Target, a bacterial DUF3862 domain-containing protein: MANSIKALSLAAVTSLLLTGCNKVTQENFEKIEVAMAYSDVTTIIGEPDNCESLSLFKNCFWGDNKKQISIKFVDDKVTLKTSKGLTP

Starting minibinder: GDDDDDDDDVKAFVLNLKEIFEAALNPDDDDDDVFSAEFDPKVVKDQFMKAIDKIKNKKLLAKKLKALLEYVKKVGLSKEFEDIAEALIAKVES

Backbone model:
Amino acid sequence: MANSIKALSLAAVTSLLLTGCNKVTQENFEKIEVAMAYSDVTTIIGEPDNCESLSLFKNCFWGDNKKQISIKFVDDKVTLKTSKGLTP
Amino acid sequence: GDDDDDDDDVKAFVLNLKEIFEAALNPDDDDDDVFSAEFDPKVVKDQFMKAIDKIKNKKLLAKKLKALLEYVKKVGLSKEFEDIAEALIAKVES
């Protein structure tokens, strides 16, 4: 039991490293697709820093005023994806 | 009245639609920030057409959408955005 855990924990460590803390990047922005479900977006860039929701409309933000990804969802689907400051 | 909840839904609808249309505006000449916006007009139309069924105050929605259409024409956005706004108005008033 314990010895097989060591091999599996190496794979788990690799998985954790891939999920890093800073997900507000141009690479991740490009992975987000129009019509993508909210849960698929959070799989790519993690939980948003802030969301405002009313009725069918959700607006979520990742990052800060200088470097951010902003996504509008209508009925759980990406309808607008916007980035600011990601390249320089 | 007792229409305040319906007004919030109408405001959210029109504001979000306006902001999506405004994302198609040319970036300002100031290139301090890298900015990118992406949407599909066909997806926008489909999602907002479905959202109309969930808005009770159709009269207010039509009024605000007509104002948005006039804004879209004044700014000179794409004809596809004009067509979307016109289609939404027609559904609201049908």
């Amino acid at each position: 039991m314990a010895n097989s855990i060591k091999a599996l924990s190496l794979a788990a460590v690799t998985s954790l490293l891939l999920t890093g803390c800073n997900k507000v990047t141009q690479e991740n922005f490009e992975k987000i697709e129009v019509a993508m479900a909210y849960s698929d977006v959070t799989t790519i860039i993690g939980e948003p820093d802030n969301c405002e929701s009313l009725s069918l409309f959700k607006n979520c933000f990742w990052g800060d005023n200088k470097k951010q990804i902003s996504i509008k969802f209508v009925d759980d689907k990406v309808t607008l994806k916007t980035s600011k400051g990601l390249t320089p | 009245g007792d229409d305040d909840d319906d007004d919030d839904d109408v405001k959210a609808f029109v504001l979000n639609l306006k902001e999506i249309f405004e994302a198609a505006l040319n970036p300002d000449d100031d290139d301090d920030d890298v900015f990118s916006a992406e949407f599909d007009p066909k997806v926008v139309k489909d999602q907002f057409m479905k959202a109309i069924d969930k808005i009770k105050n159709k009269k207010l929605l039509a009024k605000k959408l007509k104002a948005l259409l006039e804004y879209v024409k004044k700014v000179g956005l794409s004809k596809e955005f004009e067509d979307i706004a016109e289609a939404l108005i027609a559904k609201v008033e049908s």

All structures and effects on binding described here came from computation, not from experiment.

## Design 1: Positions 35 and 36

With F35K and S36Y, the binder likely ranked alongside the starting design, which remained the working design. On the binder's strand, position 35 traded packing on target Thr82 for Lys84. Tyr36 reached target Thr87 and kept the hydrogen bond to Ser83, which uses only backbone atoms.

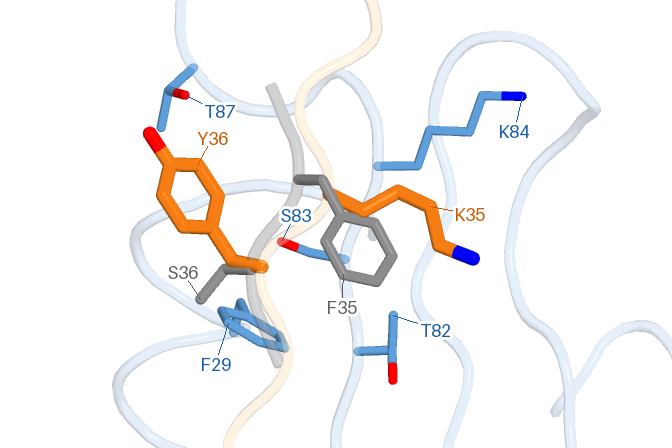
S36Y and F35K near target Thr82, Ser83, Lys84 and Thr87, with old side chains gray, new ones orange and target residues blue. Each close-up shows one of several predicted models, with close polar atoms joined by dashes; some don't hold up in repeat predictions, and the text doesn't count them.

## Design 2: Positions 16, 20 and 40

The prediction for N16F, I20Y and D40L was much weaker binding. In the binder's first helix, Phe16 touched more of the target but could not make Asn16's hydrogen bonds to target Asn59 and Lys72. Tyr20 lost target Lys72, and Leu40 found no steady partner. The binder shifted, perhaps crowded by the new rings.

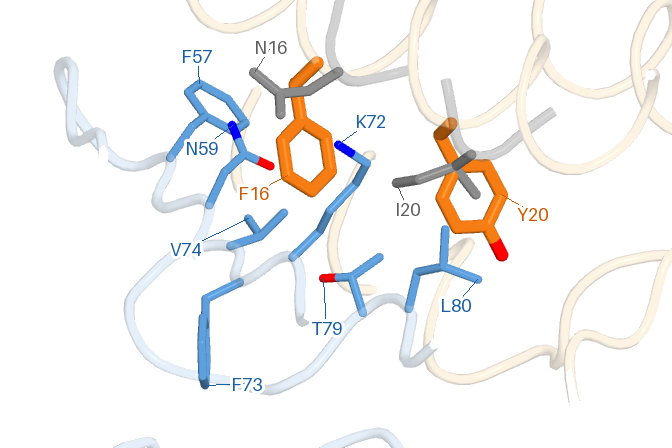
N16F and I20Y near target Phe57, Asn59, Lys72, Thr79 and Leu80.

## Design 3: Positions 13 and 37

As a result of F13I and A37G, predicted affinity fell sharply. Binder Ile13 still packed on target Phe57, and position 37 still only grazed the target, so the contacts explained little. Losing an aromatic ring or loosening the binder's strand with glycine might have been responsible.

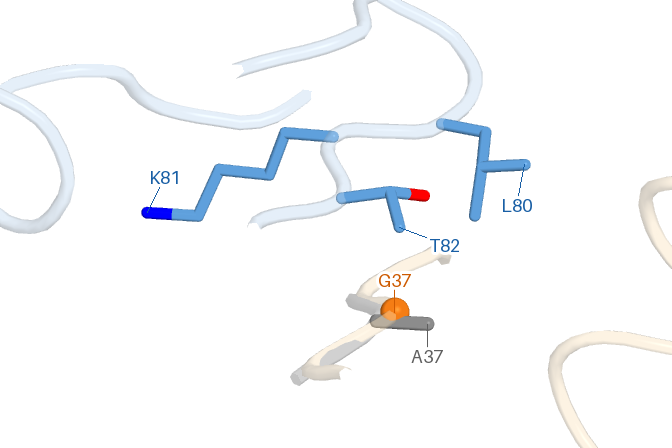
A37G near target Leu80, Lys81 and Thr82.

## Design 4: Positions 5 and 36

With D5M and S36K, the binder likely ranked above the working design, and both substitutions were carried forward. Binder position 5 had no steady contact before or after. Lys36 kept the backbone bond to target Ser83 and added packing on Phe29, a contact suited to lysine's long hydrocarbon stem. Its contribution was not isolated.

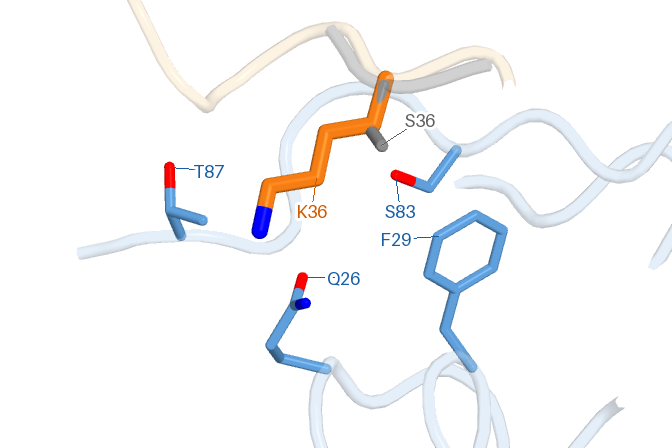
S36K near target Gln26, Phe29, Ser83 and Thr87.

## Design 5: Positions 35 and 51

Modelled binding weakened with F35Y and A51L. Binder Tyr35 added target Lys84 to its Thr82 contact. In the second helix, Leu51 packed on target Leu56, Phe57 and Val74, which alanine had only brushed. However, binder Glu19 stopped packing on target Lys72, and Lys36 came off target Phe29, suggesting that the added bulk cost contacts elsewhere.

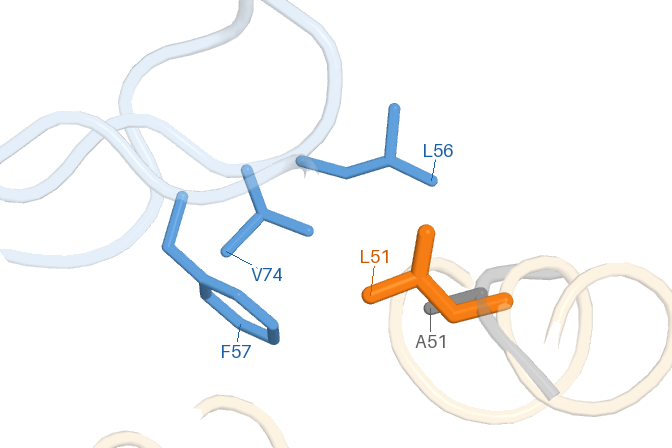
A51L near target Leu56, Phe57 and Val74.

## Design 6: Positions 33 and 51

Predicted affinity held after D33R and A51V. Binder Asp33 had lacked a steady partner, whereas Arg33 hydrogen-bonded to the backbone of target Asn65 and packed on Lys66, Lys84 and Gly85. Repulsion from that positive Lys84 may have offset the gain. Binder Val51 settled against target Leu56 and Phe57. Neither substitution was kept.

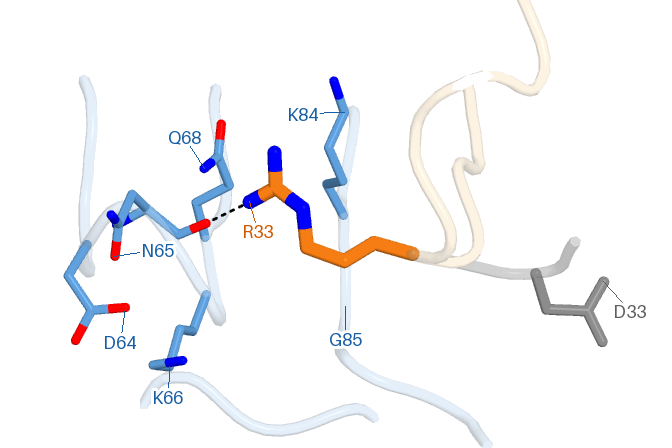
D33R near target Asn65, Lys66, Lys84 and Gly85, with the old binder laid onto the new pose.

## Design 7: Positions 23 and 39

With A23G and F39E, the binder likely ranked far below the working design. Binder Ala23 and Phe39 had both packed on target Leu80. Neither replacement held a steady contact, and the binder moved. Removing a methyl group and swapping a ring for a charge probably left this hydrophobic residue poorly covered.

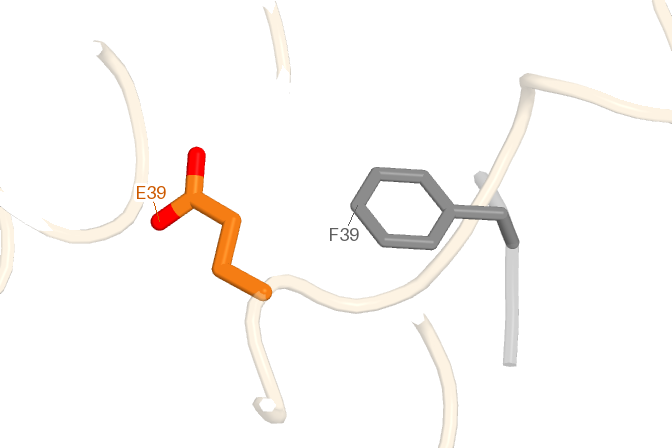
F39E, with the old binder laid onto the new pose and no target residue near enough to draw.

## Design 8: Positions 12 and 47

The binding prediction for A12W and Q47L was essentially unchanged, and the working design stayed. Binder Trp12 extended its packing beyond target Leu54 and Phe57 to Glu52 and Ser53. Leu47 kept target Val74 and Thr79 and added Lys77, but lost glutamine's hydrogen bonds to Thr79 and the Val78 backbone. Packing gains may have balanced polar losses.

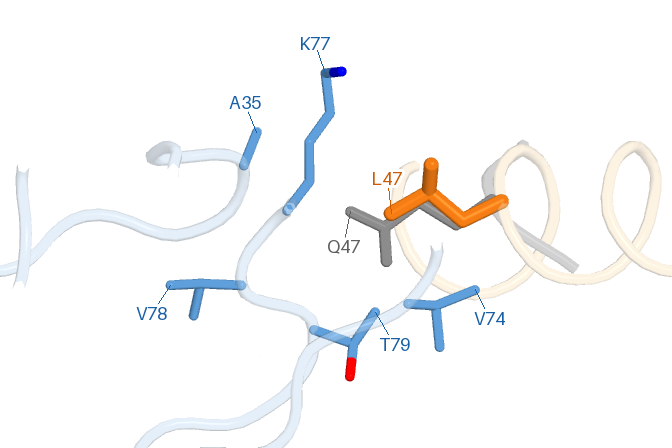
Q47L near target Val74, Lys77, Val78 and Thr79.

## Design 9: Positions 20 and 24

As a result of I20T and A24V, predicted affinity increased, and this became the working design. Binder Ile20 had packed on target Lys72, Thr79 and Leu80, which the smaller Thr20 only skimmed. Position 24 stayed without a steady partner. The contacts did not explain the gain, though relief of crowding would also fit the earlier result with Tyr20.

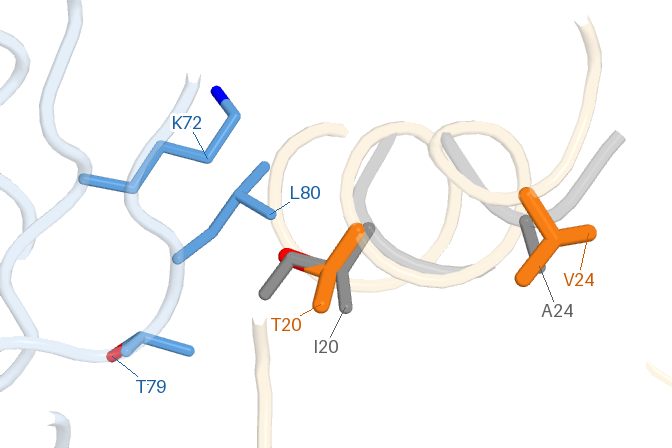
I20T and A24V near target Lys72, Thr79 and Leu80.

## Design 10: Positions 34 and 47

With V34D and Q47E, the binder likely ranked below the working design. In the binder's loop, Asp34 gained a hydrogen bond to target Thr87 but lost valine's backbone bond to Gly85. Binder Glu47 packed on target Val74, Lys77 and Thr79 without glutamine's hydrogen bonds. Either loss could have mattered.

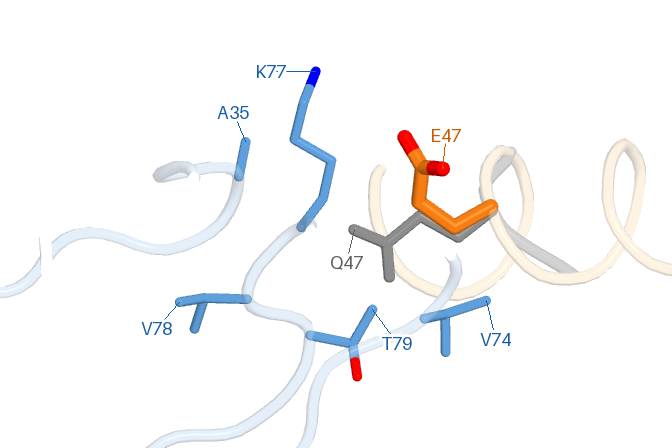
Q47E near target Val74, Lys77, Val78 and Thr79.

## Design 11: Positions 13 and 44

Predicted binding was far weaker with F13Q and V44H. Binder Phe13 had packed on target Phe57, while Val44 had lightly touched Thr79. No reliable bound structure emerged, so new contacts could not be read. Polar replacements may have disturbed the interface or the packing of the binder's helices.

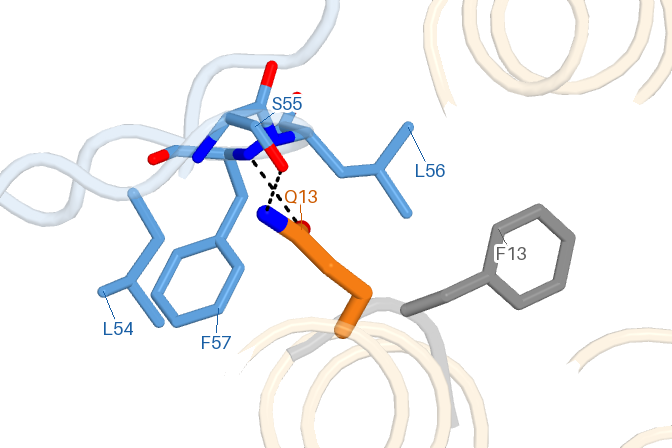
F13Q near target Leu54, Ser55, Leu56 and Phe57.

## Design 12: Positions 8 and 47

After D8S and Q47N, expected affinity dropped steeply. Binder Ser8 largely lost aspartate's packing on target Leu54. Asn47 still hydrogen-bonded to target Thr79, but no longer packed on it or bonded to the Val78 backbone. Binder Asp33 also lost a salt bridge to target Lys84. Shorter side chains may have loosened the fit.

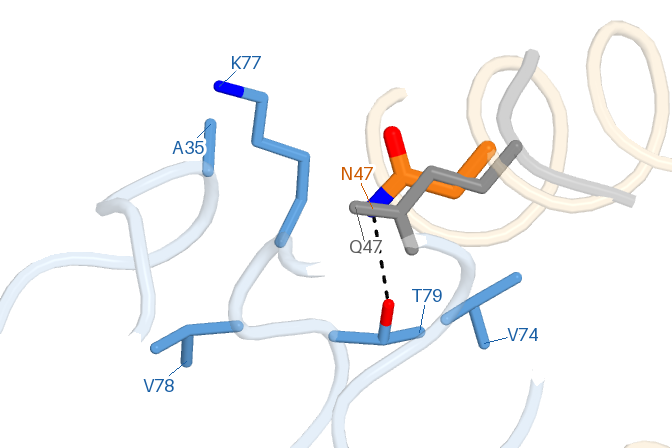
Q47N near target Val74, Val78 and Thr79.

## Design 13: Positions 8 and 36

With D8L and K36G, the binder likely ranked far below the working design. Binder Leu8, although hydrophobic, made little contact with target Leu54. Gly36 lost lysine's packing on target Gln26 and Phe29, along with the backbone bond to Ser83. Serine, tyrosine and lysine had all kept that bond, suggesting that glycine made the strand too flexible.

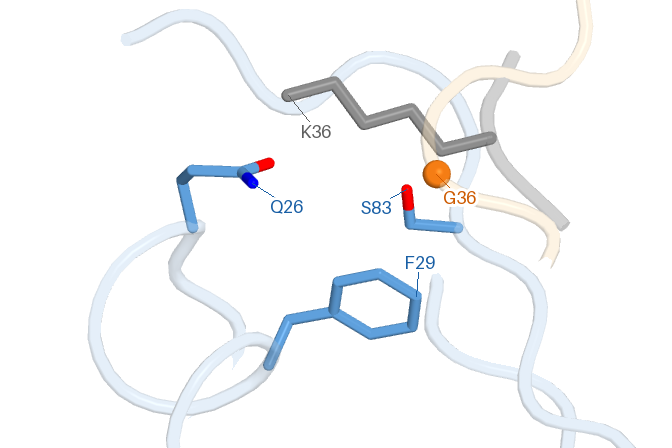
K36G near target Gln26, Phe29 and Ser83.

## Design 14: Positions 38 and 48

The computed effect of E38T and F48M was much weaker binding. Binder Thr38 kept its packing and backbone bond with target Lys81 but could not form glutamate's salt bridge. Met48 touched target Phe57 and Val74 as phenylalanine had, while binder Asn16 lost its hydrogen bonds to target Asn59 and Lys72. These polar losses offered a plausible cause.

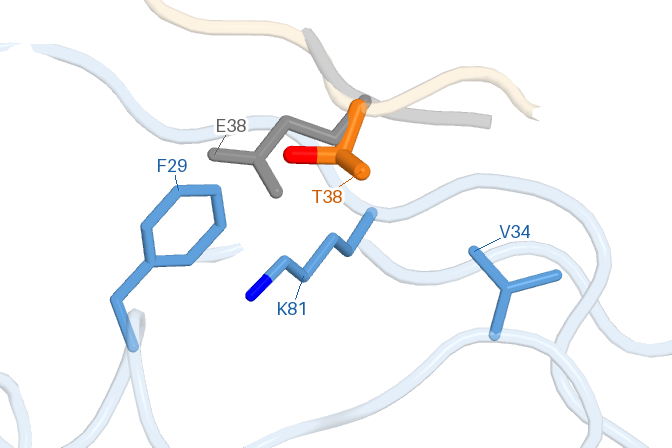
E38T near target Phe29, Val34 and Lys81.

## Design 15: Positions 9, 12 and 34

As a result of D9L, A12T and V34D, predicted affinity rose, and all three entered the working design. Binder Leu9 gave up a hydrogen bond to target Ser55 but added hydrophobic packing on Phe57. Thr12 kept target Phe57 and released Leu54. Binder Asp34 hydrogen-bonded to the side chain and backbone of target Thr87 and, unlike in design 10, preserved the backbone bond to Gly85. Its value may therefore have depended on the accompanying substitutions.

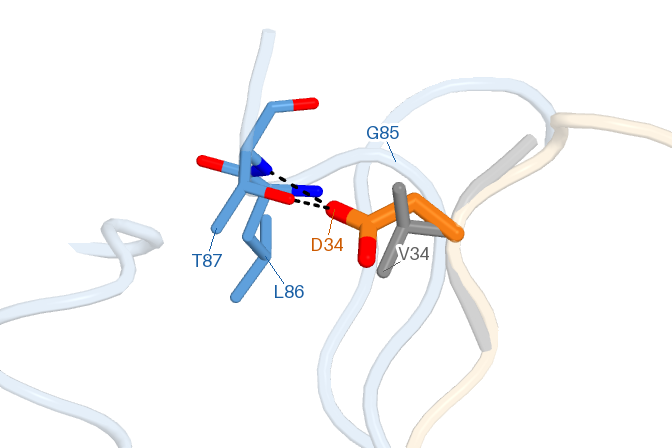
V34D near target Gly85, Leu86 and Thr87.

## Design 16: Positions 8 and 39

With D8E and F39M, the binder likely ranked level with the working design, which was retained. The longer binder Glu8 reached target Leu54, by then only grazed by aspartate. Met39 packed on target Leu80 as phenylalanine had, suggesting that a flexible hydrophobic chain could stand in for the ring.

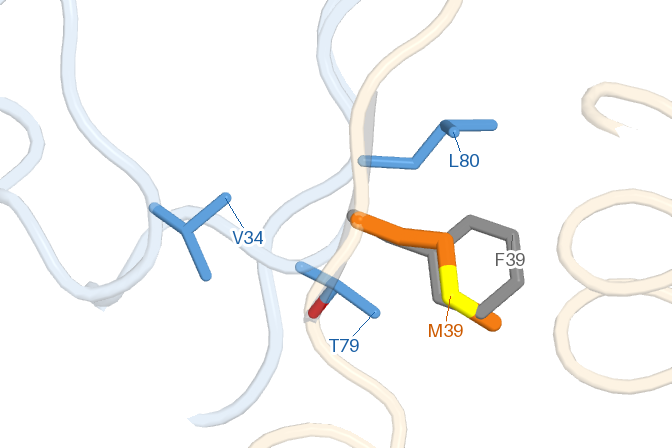
F39M near target Val34, Thr79 and Leu80.

## Design 17: Positions 33, 34 and 39

Binding was predicted to weaken with D33A, D34N and F39H. Binder Ala33 hardly met the target, and the more polar His39 still packed on target Leu80. Asn34 touched target Leu86 but lost aspartate's hydrogen bonds to Gly85 and Thr87. That loss was a plausible cause, although binder Gln47 also changed hydrogen-bond partners.

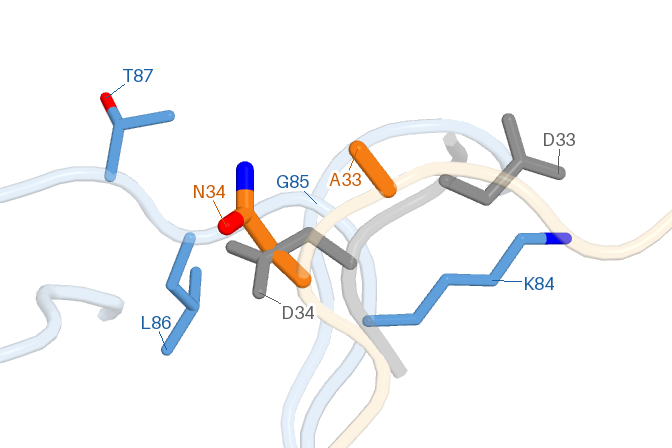
D34N and D33A near target Lys84, Gly85, Leu86 and Thr87.

## Design 18: Positions 19 and 51

Following E19K and A51M, modelled affinity decreased. Binder Glu19 had formed a salt bridge with target Lys72, whereas the like-charged Lys19 scarcely touched it. Binder Met51 spread from target Leu56 onto Phe57 and Val74. As with Leu51, fuller packing here came without a net benefit.

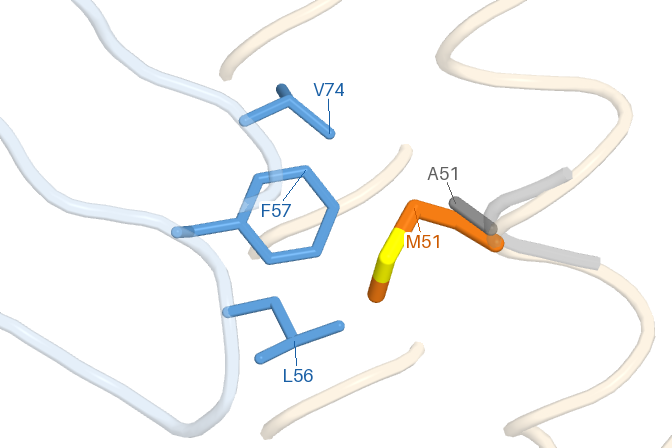
A51M near target Leu56, Phe57 and Val74.

## Design 19: Positions 39 and 47

With F39M and Q47E, the binder likely ranked alongside the working design, and neither substitution was adopted. Binder Met39 again covered target Leu80. Glu47 kept packing on target Val74 and Thr79, but lost glutamine's hydrogen bonds and sat near the like-charged Asp75. As in design 8, those bonds appeared dispensable.

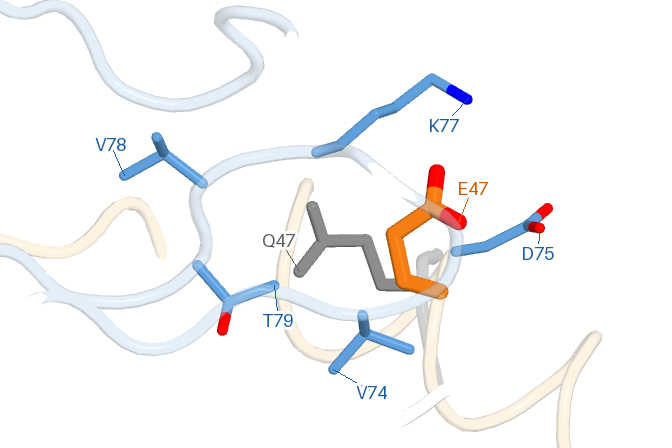
Q47E near target Val74, Asp75, Val78 and Thr79.

## What the predictions favored

Design 15 was the best overall, with a confidently modelled interface and far better predicted binding than the start. It carried D5M, D9L, A12T, I20T, A24V, V34D and S36K.

Final sequence: GDDDMDDDLVKTFVLNLKETFEAVLNPDDDDDDDFKAEFDPKVVKDQFMKAIDKIKNKKLLAKKLKALLEYVKKVGLSKEFEDIAEALIAKVES

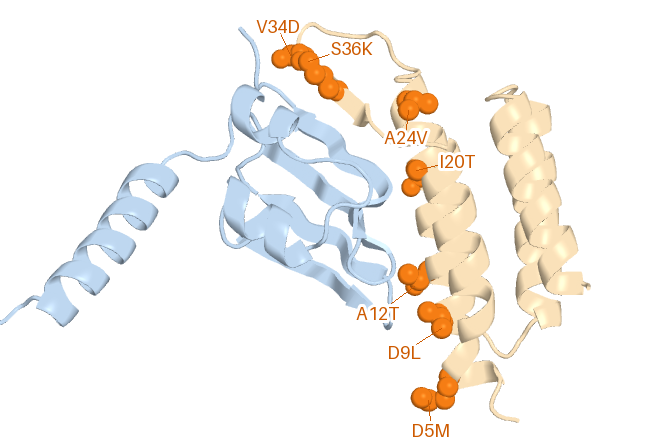
The final complex, with the target pale blue, the binder pale orange and side chains that differ from the start as orange spheres.

Because substitutions came in groups, preferences at single positions remained inferences. The predictions favored hydrophobic cover for target Phe57, supplied by binder Leu9, Phe13 and Phe48, and for target Leu80, supplied by binder Ala23 and either phenylalanine or methionine at 39. Binder position 47 accepted glutamine, leucine or glutamate, all of which packed on target Val74 and Thr79.

They also favored backbone pairing of binder positions 34, 36 and 38 with target Gly85, Ser83 and Lys81, with a long side chain such as lysine at 36. The preferred polar partners on the binder were Glu19 for target Lys72, Glu38 for target Lys81, Asn16 for target Asn59 and, in the final context, Asp34 for target Thr87.

The predictions argued against glycine in the binder's strand, replacing its Phe13, stripping the cover from target Leu80, and removing the acidic partners of the target's lysines. They also disfavored designs with bulky side chains at binder positions 16, 20 or 51, even when those touched more of the target.